# Side-chain swaps in a nanobody against a MarR family regulator

The target is a MarR family transcriptional regulator from Bacillaceae.

Target sequence: MPITTRRIYEDPSKDDGLRILVDGIWPRGVSKGKAQLDEWLKSVAPSKELRQWFNHENDKFEEFERLYTKELENDQKKQEGFQTLKEYAQDQKVTILFGSKETTYNHANVLARLLKENR

Starting nanobody, numbered sequentially along the chain: QVQLQESGGGLVQAGGSLRLSCAASGQTDSLKEIGWFRQAPGKEREFVALITLFGGRTYYADSVQGRFTISRDNAETTVYLQMNSLKPEDTAVYYCAAALLLSLYNPEKYDYWGQGTQVTVSS

Every structure and every verdict on binding here came from prediction, not measurement.

## F54R+R57K+L102Q

F54R+R57K+L102Q was predicted to impair binding severely against the starting design, the first baseline. In the nanobody's CDR2, F54 had packed against target K32 and the L37–W40 loop, while R57 formed a salt bridge with target D38. In CDR3, L102 had touched target L18, D38 and Y88. The mutant could not be placed reliably, perhaps because polar side chains replaced hydrophobic ones at 54 and 102.

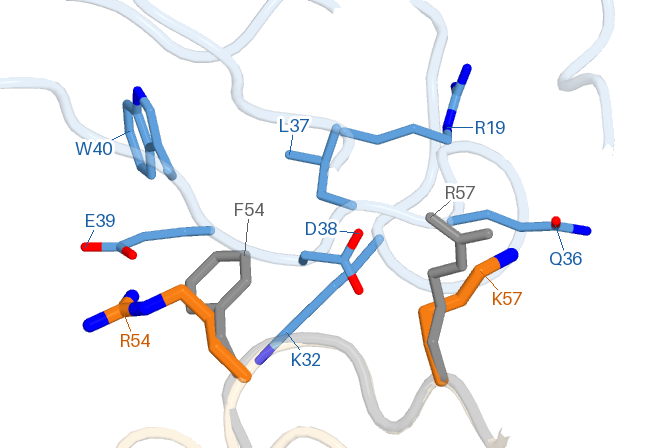
F54R+R57K overlaid on the earlier pose near target K32, D38 and W40, with old side chains gray, new ones orange and target residues blue. Each close-up shows one of several predicted models, with close polar atoms joined by dashes; only those that persist from model to model count as bonds in the text.

## F54K+L102A

With F54K+L102A, the modelled interface deteriorated sharply, and no dependable pose emerged. Lysine lacks the flat face of the nanobody's F54, and alanine has less reach than L102 toward target L18 and Y88. Either loss could have mattered.

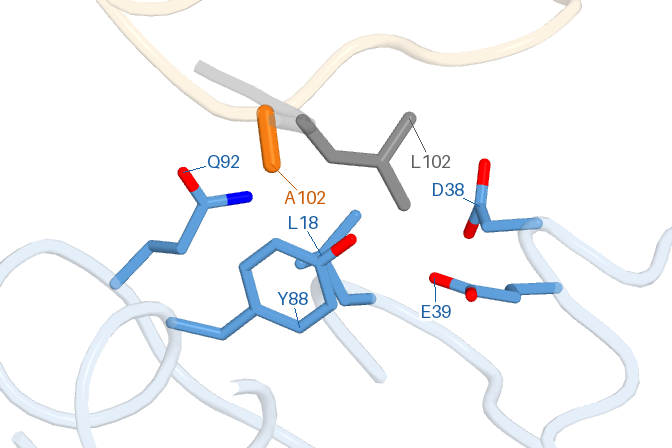
L102A beside target L18, D38 and Y88.

## Y59H+L102R

Y59H+L102R came out behind in the prediction, with an uncertain pose. The nanobody's Y59, in CDR2, had hydrogen-bonded to target D38, which the shorter histidine might not reach. Arginine at 102 also put a charge where leucine had packed against target L18 and Y88.

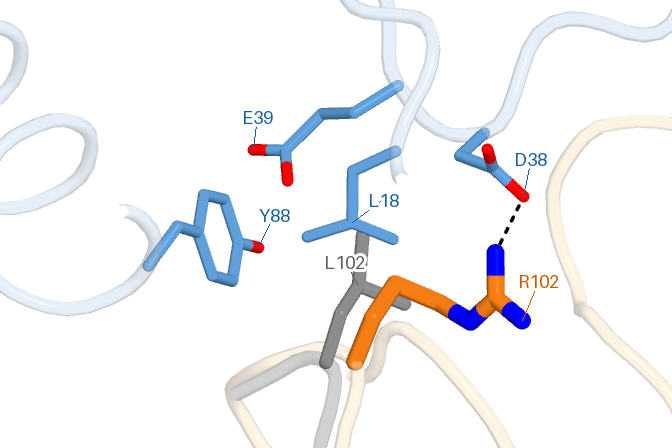
L102R near target L18, D38 and Y88.

## K32V+Y59F+L101Y

The mutant K32V+Y59F+L101Y was less likely to bind, by the model. The nanobody's own K32, in CDR1, had rested against target E39, and its L101, in CDR3, against target Y88. The swaps removed a charge complementary to E39, deleted the hydroxyl that bonded to target D38 and enlarged position 101. No trustworthy pose showed which mattered.

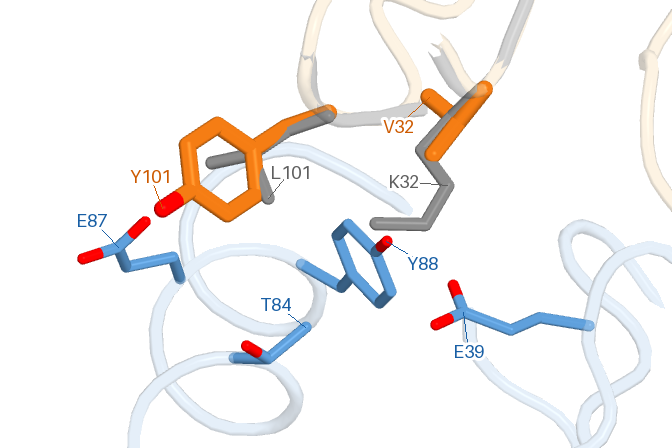
L101Y and K32V superimposed on the earlier pose, with target E39, E87 and Y88.

## T52I+L104R+E108G

T52I+L104R+E108G was predicted to improve binding and became the baseline. In CDR2, threonine 52 had only grazed target L37 and D38, whereas isoleucine packed against D38. The nanobody's R57 gave up its own packing there but kept its salt bridge. In CDR3, arginine 104 retained leucine's contact with target L18, though not with Q92, and position 108 had no lasting contact before or after.

Closer packing may have helped, as may a more positive nanobody facing acidic target residues, but no single swap could be credited.

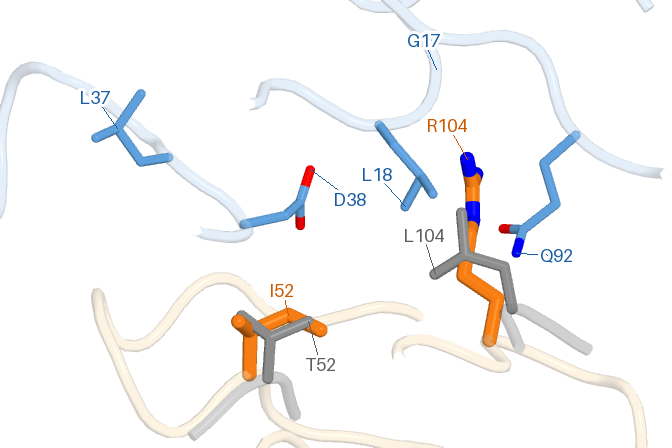
L104R and T52I with target L18, L37, D38 and Q92.

## G55Y+L101N

G55Y+L101N fell far behind in the prediction and gave no credible pose. The nanobody's G55, in CDR2, lay just alongside target K32, G33 and L37, where a tyrosine ring may not fit. Asparagine at 101 also offered target Y88 a polar amide in place of leucine's hydrocarbon.

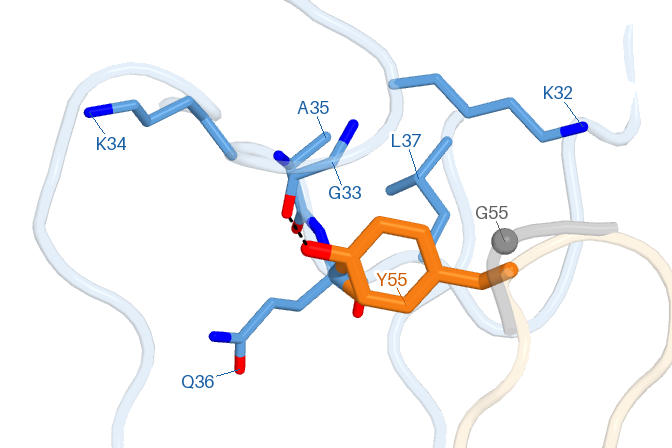
G55Y beside target K32, G33 and L37.

## G55Y+Y59R+L102W

G55Y+Y59R+L102W was much less likely to bind, by the model, which could not settle on a pose. Besides enlarging position 55, it replaced the nanobody's Y59, a partner of target D38, and put a bulky ring at 102. Leucine there had packed closely while its backbone hydrogen-bonded to target Y88 and Q92, so crowding was a plausible cause.

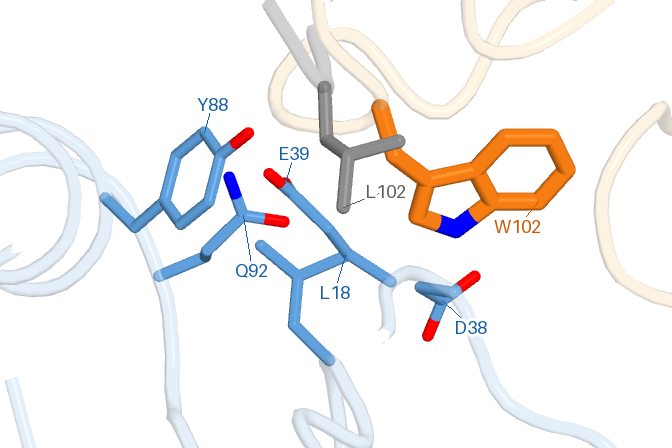
L102W among target L18, D38, Y88 and Q92.

## I52T+S103P+N106D

I52T+S103P+N106D left predicted binding about level, and the baseline stood. Threonine 52 loosened the contact with target D38, while the nanobody's R57 regained packing there and F54 gained it on target E39. In CDR3, proline 103 lost serine's faint contact with target Q92, and aspartate 106 brought a like charge near target D91. Gains and losses may have cancelled.

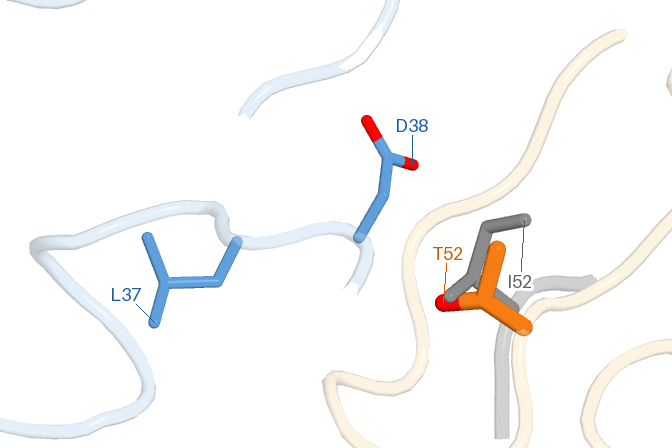
I52T next to target L37 and D38.

## G55V+R104L+K109R

The modelled interface deteriorated with G55V+R104L+K109R, despite new contacts. Leucine 104 still touched target L18. Arginine 109, in CDR3, kept lysine's salt bridge to target D91 and added a hydrogen bond to the backbone of target E87. Valine 55 packed against target K32 and L37, but the nanobody's F54 lost its packing on those residues and on target W26. The valine may have displaced a more valuable neighbour, although it was not tested alone.

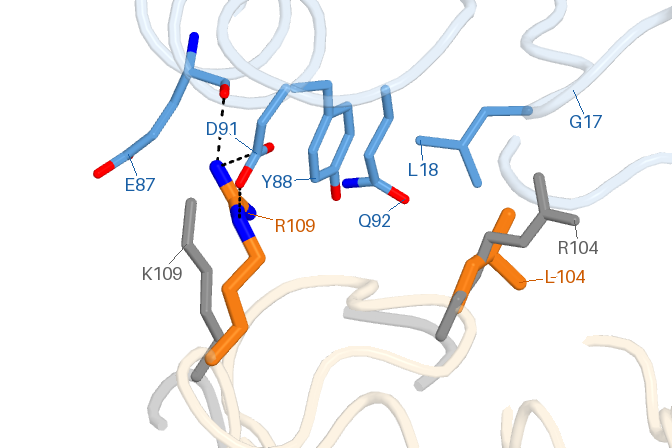
R104L and K109R with target L18, E87, D91 and Q92.

## F54I+R57S+N106K

F54I+R57S+N106K was predicted to impair binding greatly, leaving the pose unresolved. The nanobody's F54 had lain against target W26, K32, L37 and W40, a patch that isoleucine might fill less well than an aromatic ring. Serine 57 could not preserve the salt bridge to target D38. Asparagine 106 had no stable contact to lose.

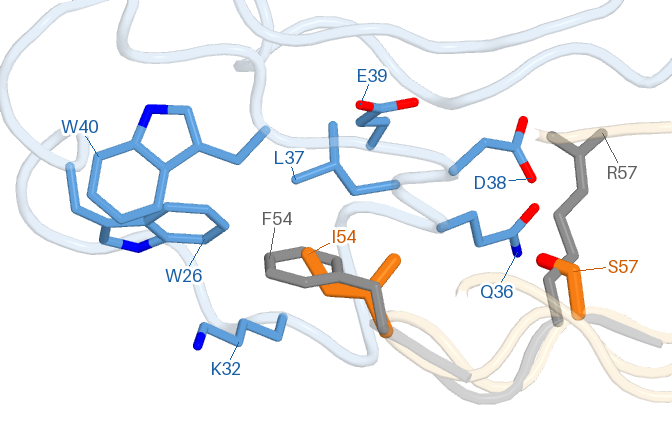
F54I and R57S near target W26, K32, D38 and W40.

## K109L

K109L alone put the mutant far behind in the prediction, without a reliable pose. The nanobody's lysine had formed a salt bridge with D91 on a target helix, which uncharged leucine cannot do. This isolated swap strongly suggested that the charge pair helped anchor CDR3.

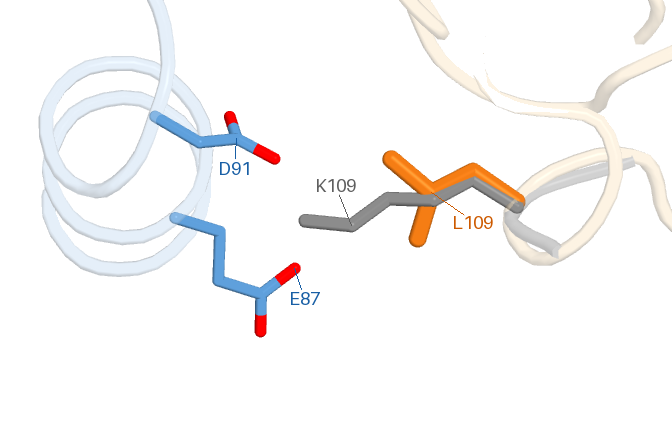
K109L overlaid on the earlier pose, beside target E87 and D91.

## T58M

T58M made little difference to predicted binding and was not kept. Although it lay between the nanobody's R57 and Y59 in CDR2, neither threonine nor methionine steadily touched the target.

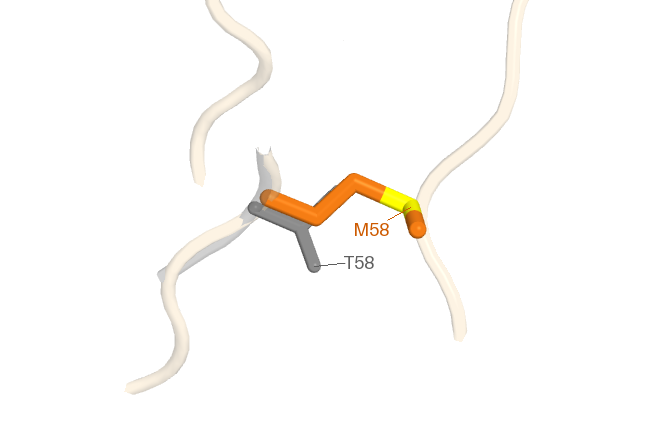
T58M, with no target residue near enough to draw.

## R57V+S103T

By the model, R57V+S103T was less likely to bind. Valine 57 packed against target Q36 but lost arginine's salt bridge to target D38 and its hydrogen bond to the backbone of target G17. Threonine 103, like serine, merely brushed target Q92. The lost polar bonds were the likelier cause, and apparently outweighed removing a like charge near target R19.

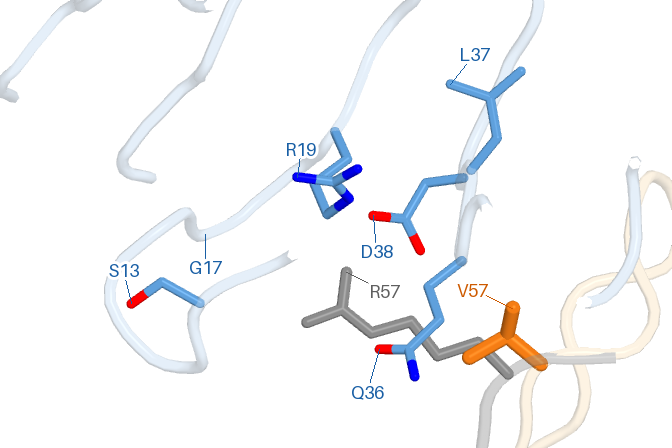
R57V among target G17, R19, Q36 and D38.

## S103P

With S103P alone, the modelled interface improved, and this mutant became the baseline. Proline touched target Q92 as lightly as serine had, so contacts did not explain the gain. Its ring may have stiffened CDR3 beside the nanobody's L102. The earlier level result with I52T+S103P+N106D suggested that the companion swaps had masked a benefit.

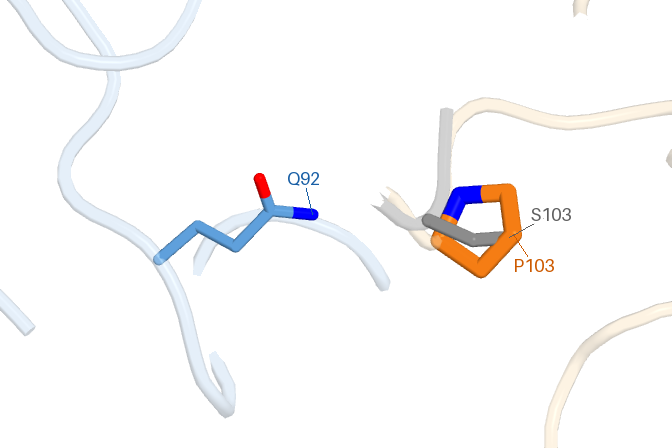
S103P beside target Q92.

## I52K+L101Y

I52K+L101Y was predicted to impair binding markedly, and its placement was uncertain. Lysine 52 might have paired with target D38, but the nanobody's R57 and Y59 already engaged that residue, perhaps leaving little room. Tyrosine 101 may have been too large for leucine's place against target Y88. Neither explanation was tested separately.

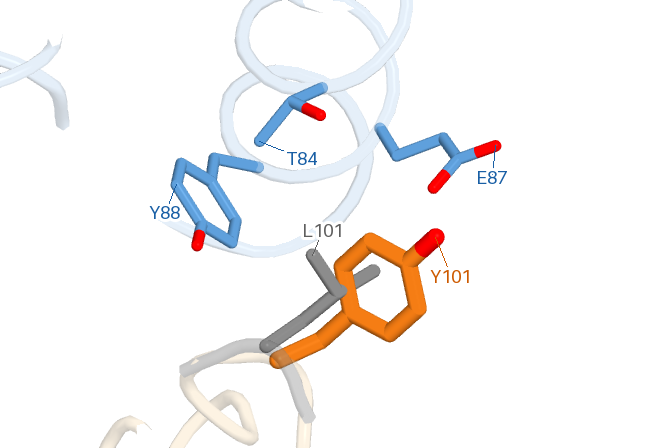
L101Y near target T84, E87 and Y88.

## T58M+P107A

T58M+P107A came out ahead in the prediction and was carried forward. Neither position steadily contacted the target before or after, although the nanobody's R57 gained packing on target Q36. Because T58M had been neutral on an earlier baseline, releasing proline's constraint on CDR3 was a plausible cause, but P107A was never tried alone.

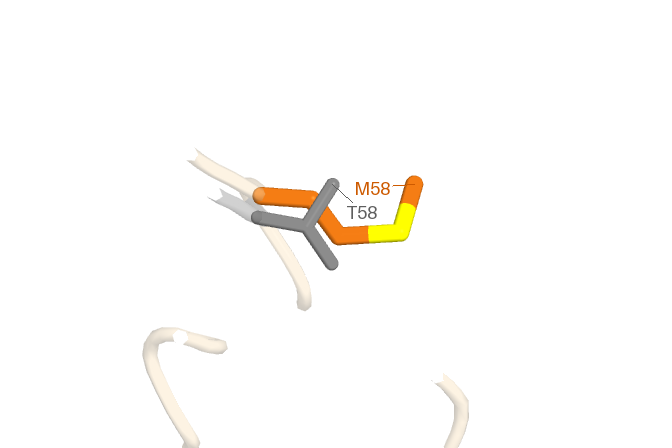
T58M, with no target residue within drawing distance.

## The resulting nanobody

The best design overall carried T52I+T58M+S103P+L104R+P107A+E108G. It came out far ahead of the start in the prediction, with a confidently modelled interface.

Final sequence: QVQLQESGGGLVQAGGSLRLSCAASGQTDSLKEIGWFRQAPGKEREFVALIILFGGRMYYADSVQGRFTISRDNAETTVYLQMNSLKPEDTAVYYCAAALLLPRYNAGKYDYWGQGTQVTVSS

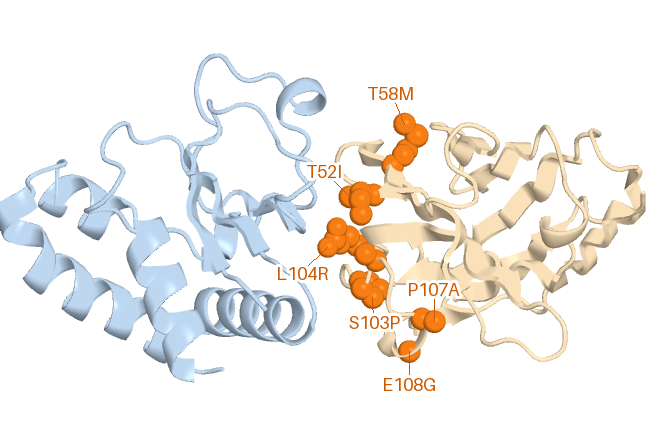
The final complex, with the target pale blue, the nanobody pale orange and side chains that differ from the start as orange spheres.

## What the target wants

In CDR2, the predictions favored aromatic F54 against target W26, K32, L37 and W40, with a small glycine beside it at 55. Target D38 was met by a salt bridge from the nanobody's R57, a hydrogen bond from Y59 and packing from I52. In CDR1, the nanobody's K32 paired with target E39.

In CDR3, they favored leucines at 101 and 102 against target Y88, with L102 also reaching target L18. The clearest requirement was a positive side chain at 109, where lysine ended up bridging target E87 and D91. The nanobody's R104 packed on target G17 and L18 and hydrogen-bonded to Q92, while N106 hydrogen-bonded to target D91. Proline at 103 improved predicted binding without adding contacts.

The predictions argued against removing the charge at nanobody position 109 or 57, enlarging G55, and replacing F54, Y59, L101 or L102. Apart from K109L, those warnings rested on combined swaps, so they pointed to sensitive positions without establishing the cost of each.